Q: The target is a DUF2249 domain-containing protein from an unclassified Acidovorax.

Target sequence: MNTPQTPSATVDLRSVAPHNRHSLVFTTFKVLPPGAALEVINDHNPLPLRGQFDSGLFGAFSWTALENGPEQWRVEIVKPADSKPVHGVDSCCGACGG

Starting minibinder: PPPPGTVMLTLRARGGAPRTLPFKPSERVMRRELRRVRRRLRREIPGITRRELRALMRIARATAREMMRLAQ

Here is the predicted structure of the unmutated complex.
Amino acid sequence: MNTPQTPSATVDLRSVAPHNRHSLVFTTFKVLPPGAALEVINDHNPLPLRGQFDSGLFGAFSWTALENGPEQWRVEIVKPADSKPVHGVDSCCGACGG
Amino acid sequence: PPPPGTVMLTLRARGGAPRTLPFKPSERVMRRELRRVRRRLRREIPGITRRELRALMRIARATAREMMRLAQ
Repeated sequence: MNTPQTPSATVDLRSVAPHNRHSLVFTTFKVLPPGAALEVINDHNPLPLRGQFDSGLFGAFSWTALENGPEQWRVEIVKPADSKPVHGVDSCCGACGG
Repeated sequence: PPPPGTVMLTLRARGGAPRTLPFKPSERVMRRELRRVRRRLRREIPGITRRELRALMRIARATAREMMRLAQ
């Protein structure tokens, strides 16, 4: 009845040159609406990608391993829903720091 | 096997059929394909909101632009 109605996307990186994969994932994730999920399919363990998310988006994503190799890795990266007051405060006016 | 520099992006809105988009490094083809995807999404998901459709199209466009940038 009250299922979230957010779009989602799946990006298959196996046909993408390795040095382009992280940029493509970040570009796709950046434009996701809040609450949406991005699934990533890779032919290698995406630990380096996770590290970049930790560095650049700390606290702004959820990471769930759906498939853990050895031939295929699948992860789900969720952009948090607009449940944080910070997002609403930004649109209303930052109380401090802004 | 897909050509080098082609990404397979699958887009799905709320219970709709997934659509896989093979992007090529060509701005002209990209715009035509994006227009067809938009029309298909609206037809296949009648309850899709304008905001949801815009989000899906933003994803497809960002992917295509990145592919073109990387293909240089």

A: Every structure and outcome here is a computed prediction, with no binding measurements behind it.

Q: The first step makes the binder replacements Val7Leu + Ala64Trp + Met67Phe. What happens?

A: Predicted binding is reduced, and the starting design stays the incumbent. Val7, on the binder's first strand, rests against the target's Val16 and Leu24, while Ala64 and Met67, on its second helix, make no lasting contact. The variant has no reliable placement. Added bulk may crowd the fit, but no single replacement can be blamed.

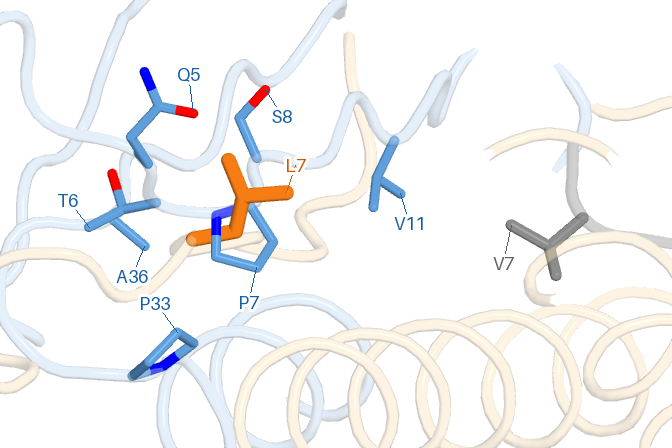
Val7Leu, overlaid on the earlier pose, with the old side chain gray, the new one orange and target residues, including Pro7, Val11 and Pro33, blue. Only one of the repeated predictions is pictured each time, with dashes for its possible hydrogen bonds; the text goes by what most predictions agree on, which may be fewer bonds.

Q: What about Val7Ala alone?

A: It scores below the incumbent. Alanine offers less nonpolar surface to the target's Val16 and Leu24, which may matter in this design, though the predicted complex is too uncertain to confirm that.

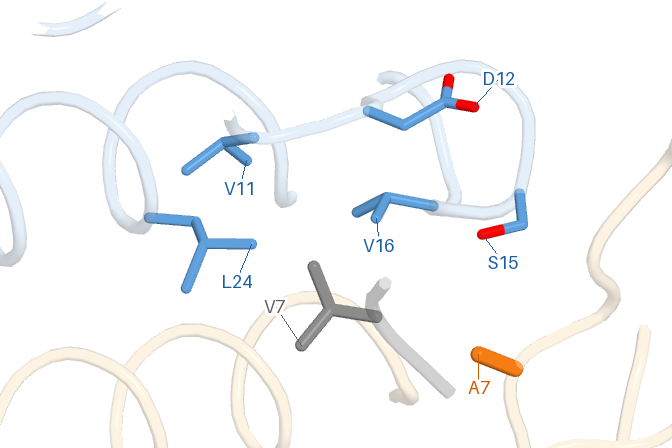
Val7Ala, overlaid on the earlier pose, near target Val11, Val16 and Leu24.

Q: And Met8Leu + Ala62Glu + Leu70Gln?

A: The modelled interface deteriorates. In the incumbent, Met8 pairs its backbone with the target's Asp12, Ala62 lies against target Val31, and Leu70, just beyond the second helix, meets target Asn20. A charge beside Val31 could be costly, but the variant has no dependable pose and the replacements cannot be separated.

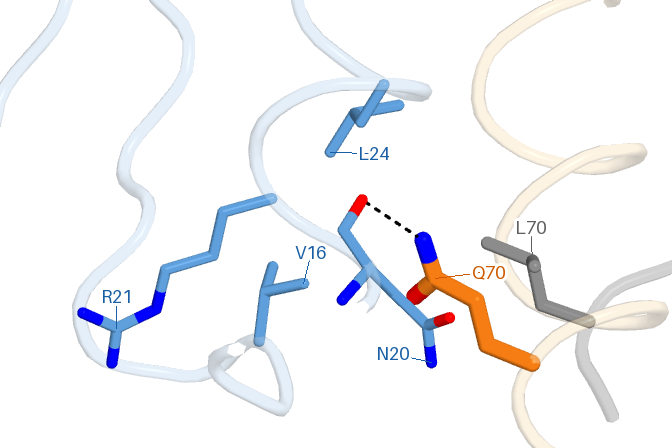
Leu70Gln with target Val16, Asn20, Arg21 and Leu24.

Q: How does Leu70Arg fare?

A: Predicted binding is reduced. A long, charged side chain replaces the leucine lying against the target's Asn20, and no clear binding mode emerges. With the glutamine variant also losing, this position may prefer a nonpolar residue.

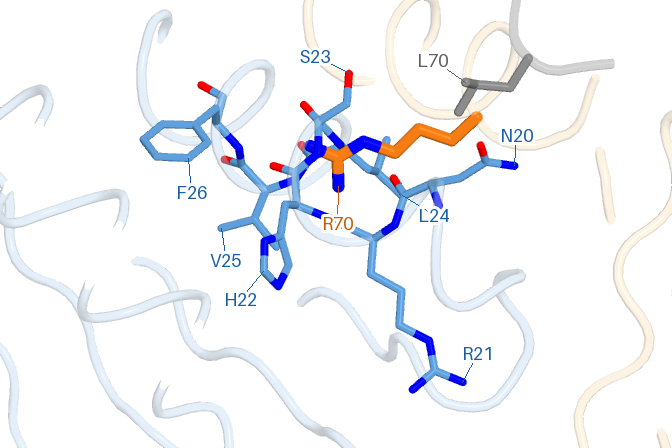
Leu70Arg, overlaid on the earlier pose, near target Asn20, Arg21 and Leu24.

Q: What does Thr63Val do?

A: The modelled interface improves, making this the incumbent. On the second helix, threonine touches the target's Leu24, whereas valine settles against target Thr28. Swapping a hydroxyl for a methyl keeps the shape and probably suits a partly buried site. Binder Gly5 gains a backbone hydrogen bond with target Ser15, and binder Arg12 a hydrogen bond to target Thr10, although binder Leu9 loses contact with target Val11.

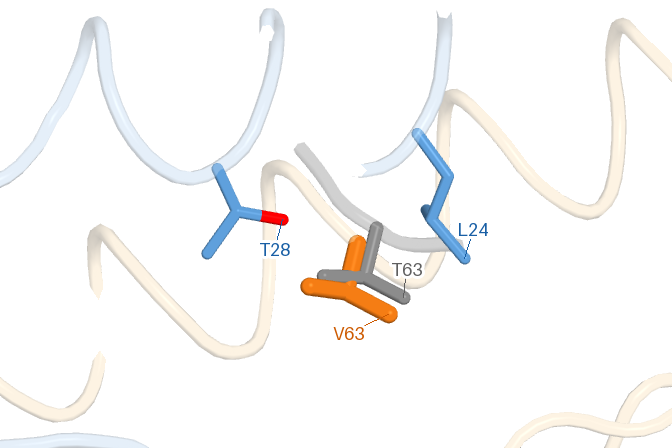
Thr63Val with target Leu24 and Thr28.

Q: Next is Val7Gln + Arg14Leu + Gly15Glu.

A: It scores far below the incumbent. Arg14 and Gly15, in a binder loop, only graze the target around Gln5, while Val7 has nonpolar partners in target Val16 and Leu24. Polar glutamine may suit those poorly, but without a trustworthy pose the loop replacements remain suspects too.

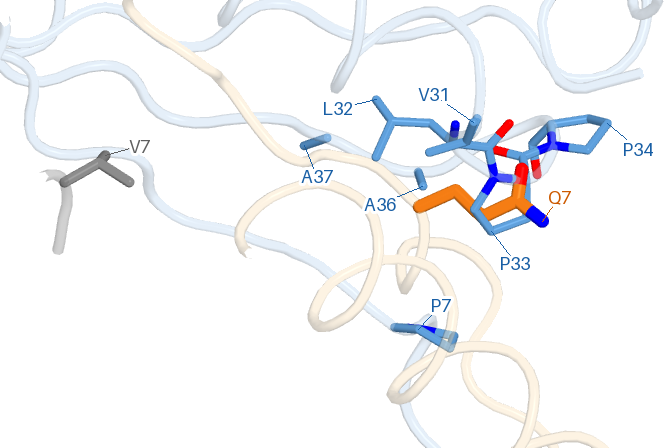
Val7Gln, overlaid on the earlier pose, near target Val31, Leu32 and Pro33.

Q: What follows from Glu66Gly?

A: Predicted binding is sharply reduced. From the second helix, Glu66 hydrogen-bonds to the target's Ser23 and Thr27 and lies against both, as well as target Leu24. Glycine removes that side chain and tends to loosen helices, and either effect could explain why the binder no longer docks convincingly.

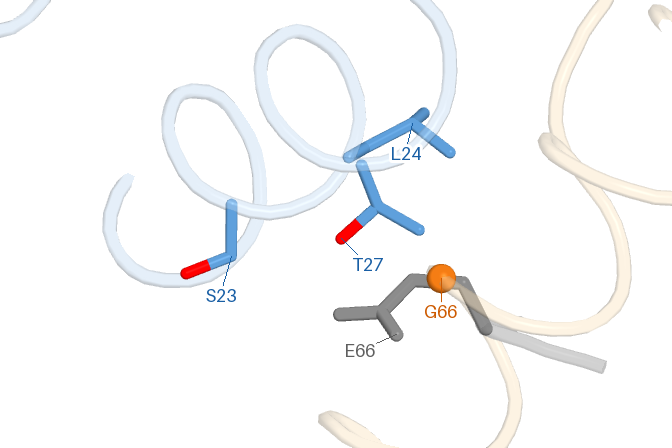
Glu66Gly with target Ser23, Leu24 and Thr27.

Q: And Arg14His?

A: Predicted binding is essentially unchanged, so the incumbent stays. Arginine brushes the target's Thr3 and Gln5, and histidine brushes its Pro4 and Gln5, suggesting that this loop position contributes little. At target Ser15, binder Pro2 gains a contact while binder Gly5 loses its backbone bond.

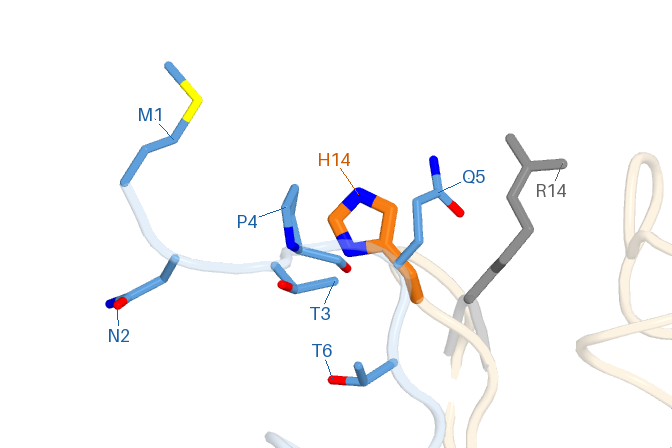
Arg14His with target Thr3, Pro4 and Gln5.

Q: What about Met8Leu + Gly16Phe + Met67Phe?

A: The modelled interface deteriorates badly. In the incumbent, Met8 bonds through its backbone to the target's Asp12, Gly16 on the second strand has no regular partner, and Met67 now touches target Leu24. A rigid ring may fit there less well than flexible methionine, but the variant's placement is uncertain and the cause unresolved.

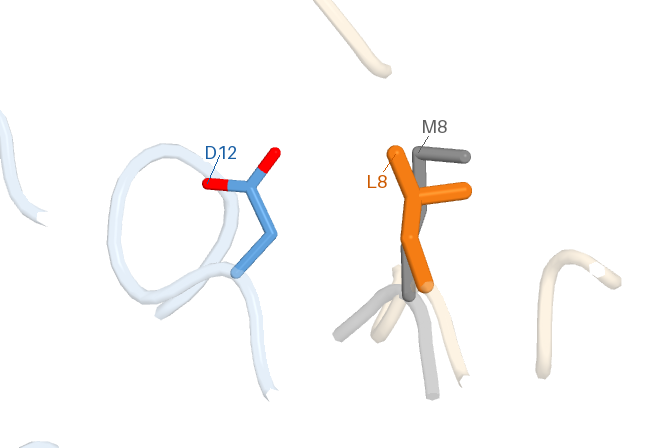
Met8Leu with target Asp12.

Q: How does Ile59Val do?

A: It scores below the incumbent. Ile59 reaches from the second helix to the target's Ala9, Val31 and Leu32. Valine, a carbon shorter, keeps only Leu32 and apparently underfills this nonpolar patch. Binder Leu11 picks up target Ala9 and binder Met67 picks up target Val16, but binder Val7 leaves target Leu24, and the hydrogen bonds gained with Thr63Val disappear.

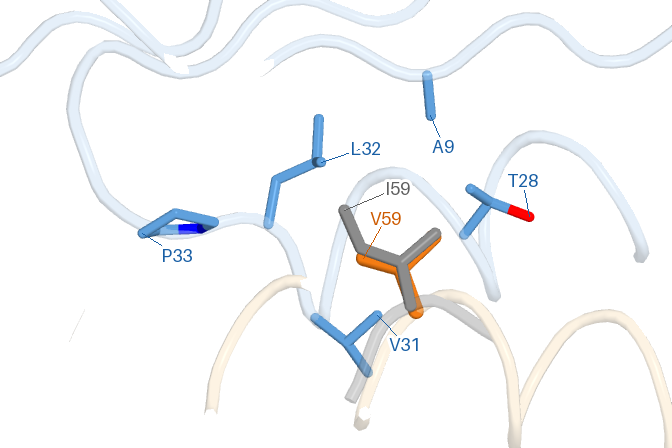
Ile59Val with target Ala9, Val31 and Leu32.

Q: And Pro4His + Ala13Tyr + Ile59Val?

A: Predicted binding is greatly reduced, with no credible pose. In the incumbent, Pro4 skims the target's Ser15, and Ala13 skims its Gln5, Thr6 and Pro7. Ile59Val is already unfavorable alone, so the larger drop suggests a further cost from one or both new rings.

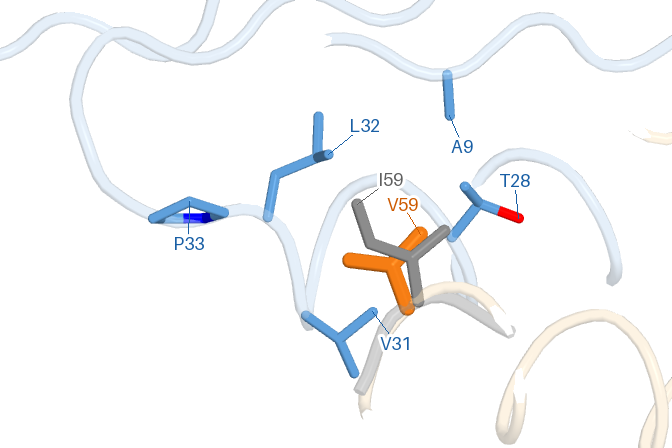
Ile59Val with target Ala9, Val31 and Leu32.

Q: What happens with Glu66Asp?

A: The variant falls far below the incumbent and has no settled position on the target. Aspartate keeps the charge but is shorter and less comfortable in a helix. Charge alone seems insufficient: glutamate's length probably lets it reach the target's Ser23 and Thr27 while lying against target Leu24.

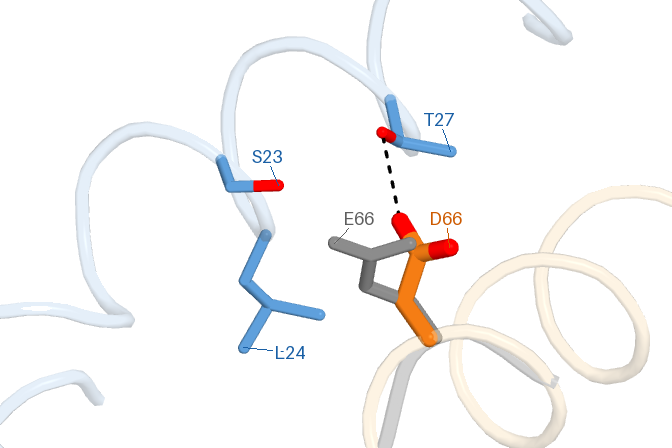
Glu66Asp with target Ser23, Leu24 and Thr27.

Q: What does Thr20Val do in the binder?

A: Predicted binding is improved, and this becomes the incumbent. Neither residue at this second-strand position keeps contact with the target, so the effect is presumably indirect, perhaps through better packing within the binder. Elsewhere, binder Pro2 now meets target Ser15, and binder Arg58 meets target Val31.

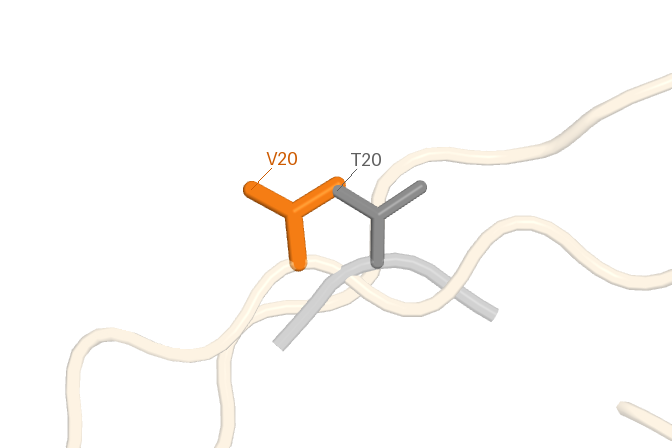
Thr20Val, with the old binder overlaid on the new pose and no target residue near enough to draw.

Q: Next comes Thr10Val + Arg61His + Glu66Tyr.

A: The modelled interface deteriorates severely, leaving no reliable pose. Binder Thr10 pairs with the target's own Thr10 through backbone atoms that valine also has, and Arg61 has no stable partner on the target. Losing Glu66, with its hydrogen bond to target Ser23, is the likeliest cause given the glycine and aspartate results, though this step does not isolate it.

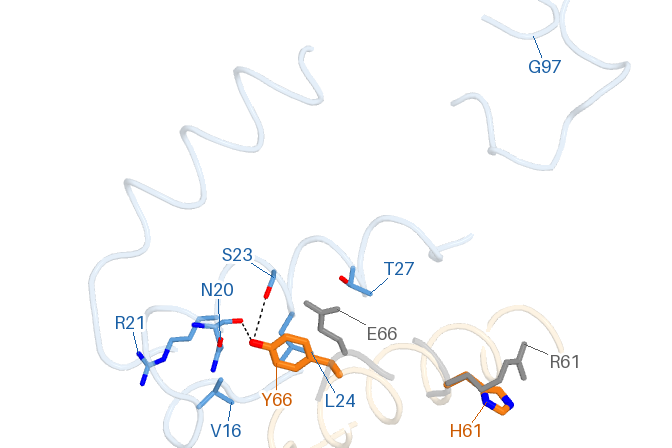
Glu66Tyr and Arg61His with target residues including Asn20, Ser23, Leu24 and Thr27.

Q: What about Pro1Gln + Pro22Ala + Ala71Pro?

A: This scores above the incumbent and replaces it. Binder positions 1 and 22 make no sustained target contact before or after. Ala71 makes none either, but Pro71 forms a backbone hydrogen bond to the target's Asn20. Proline may stiffen the tail and orient its carbonyl, although the credit belongs to the set as a whole.

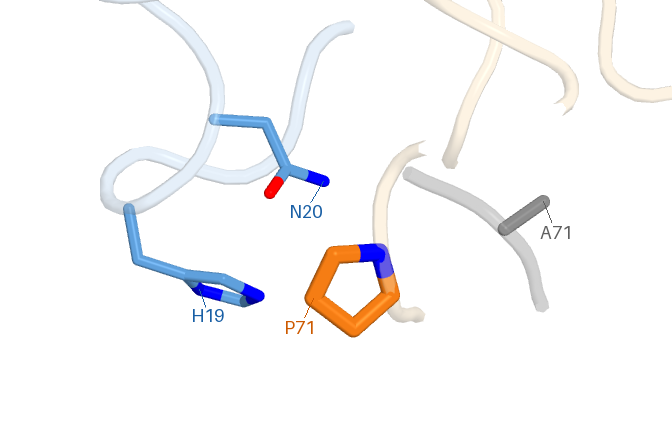
Ala71Pro with target His19 and Asn20, the old binder overlaid on the new pose.

Q: How does Val7Ala fare on this incumbent?

A: Predicted binding is reduced. Valine sits against the target's Val16 and Leu24, while alanine only grazes them and target Asp12 and Ser15. Binder Glu52 and Ala55 also lose target Pro7, and binder Arg69 loses its hydrogen bond to target Ser23, suggesting that the helix shifts in this setting.

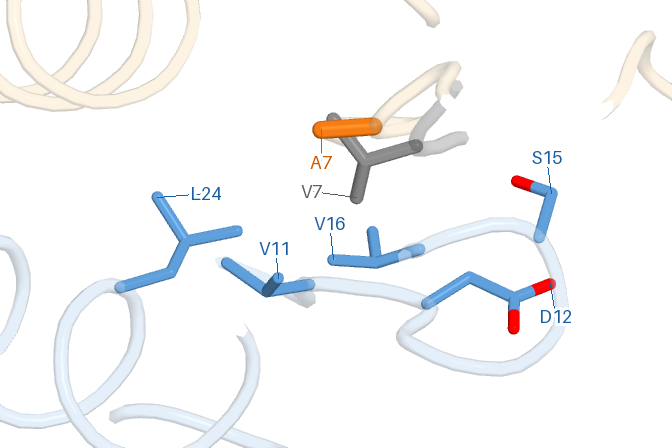
Val7Ala with target Asp12, Ser15, Val16 and Leu24.

Q: And Gly16His?

A: The modelled interface improves, giving a new incumbent. Neither residue holds a target contact, but replacing flexible glycine may steady the second strand. Binder Arg12 gains a salt bridge with target Glu39. Meanwhile, binder Thr6, Val63 and Arg69 lose contacts with target Ser15, Leu24 and Ser23 respectively, so the contacts do not clearly explain the gain.

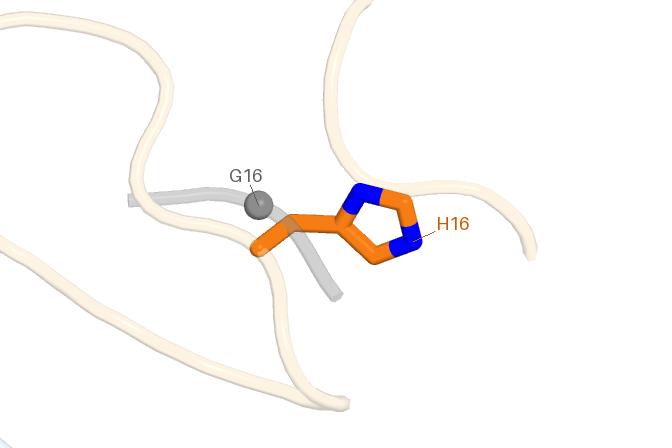
Gly16His, with no target residue near enough to draw.

Q: What comes of Val7Ala + Pro18Val + Pro25Ala?

A: Predicted binding is improved, and all three are kept. Ala7 again only brushes the target's Val16 and Leu24, and binder positions 18 and 25 stay off the interface. Binder Thr6 gains a backbone bond with target Val16, binder Pro2 trades packing for a backbone bond to target Ser15, and binder Val63 regains target Leu24, while the Arg12 salt bridge goes. Since Val7Ala loses alone on earlier designs, removing the prolines, especially the one in the second strand, may compensate or let the binder sit differently. No variant isolates that effect.

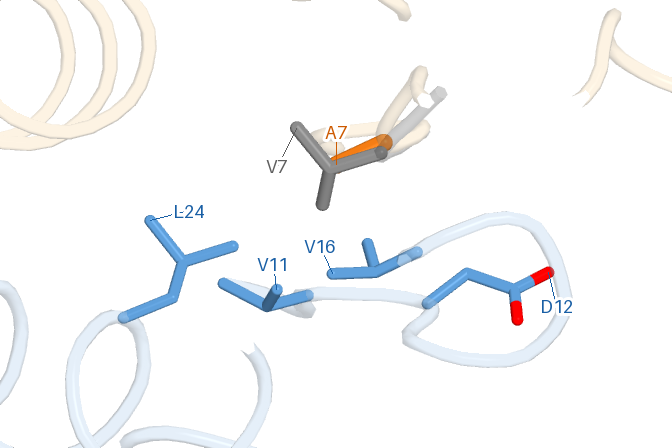
Val7Ala with target Val11, Asp12, Val16 and Leu24.

Q: Which design is best overall?

A: That last one, which scores far above the start and has a confidently predicted interface. It carries Pro1Gln + Val7Ala + Gly16His + Pro18Val + Thr20Val + Pro22Ala + Pro25Ala + Thr63Val + Ala71Pro.

Final sequence: QPPPGTAMLTLRARGHAVRVLAFKASERVMRRELRRVRRRLRREIPGITRRELRALMRIARAVAREMMRLPQ

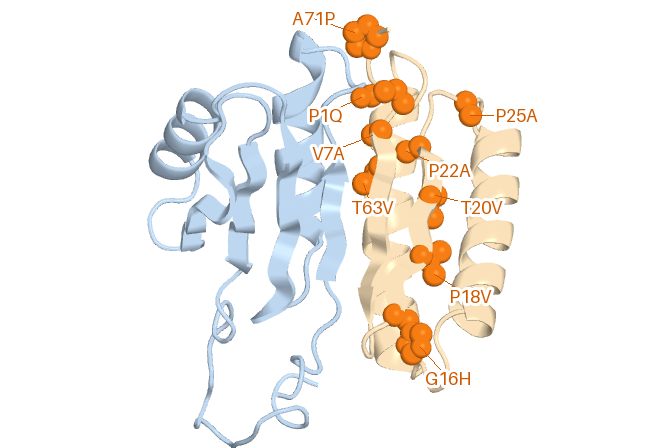
The whole final complex, with the target pale blue, the binder pale orange and side chains that differ from the start as orange spheres.

Q: What does this target want from a binder?

A: The predictions favor a paired strand alongside a closely fitting helix. Binder Met8, Thr10 and Arg12 pair with the target's Asp12, Thr10 and Ser8, and binder Gly5 and Thr6 extend the bonding to target Ser15 and Val16. These are backbone bonds, so strand geometry probably matters more than particular side chains.

On the helix, the predictions favor isoleucine at 59 for the target's Ala9 and Leu32, valine at 63 for its Leu24 and Thr28, and above all glutamate at 66 for its Ser23 and Thr27. Binder Glu52, Ala55 and Leu56 cover target Pro7, Arg58 and Ala62 meet target Val31, and Met67 meets target Leu24. Leu70 and the backbone of Pro71 engage target Asn20.

The predictions disfavor shortening Ile59, replacing Glu66 even with aspartate, and putting arginine at 70. Combinations with phenylalanine at 67, or leucine or glutamine at 7, also lose, though blame there is uncertain. Position 7 favors valine in the earlier designs and accepts alanine only alongside other replacements. Away from the interface, valine at 20 and histidine at 16 are favored, probably because they support the fold that presents the strand and helix.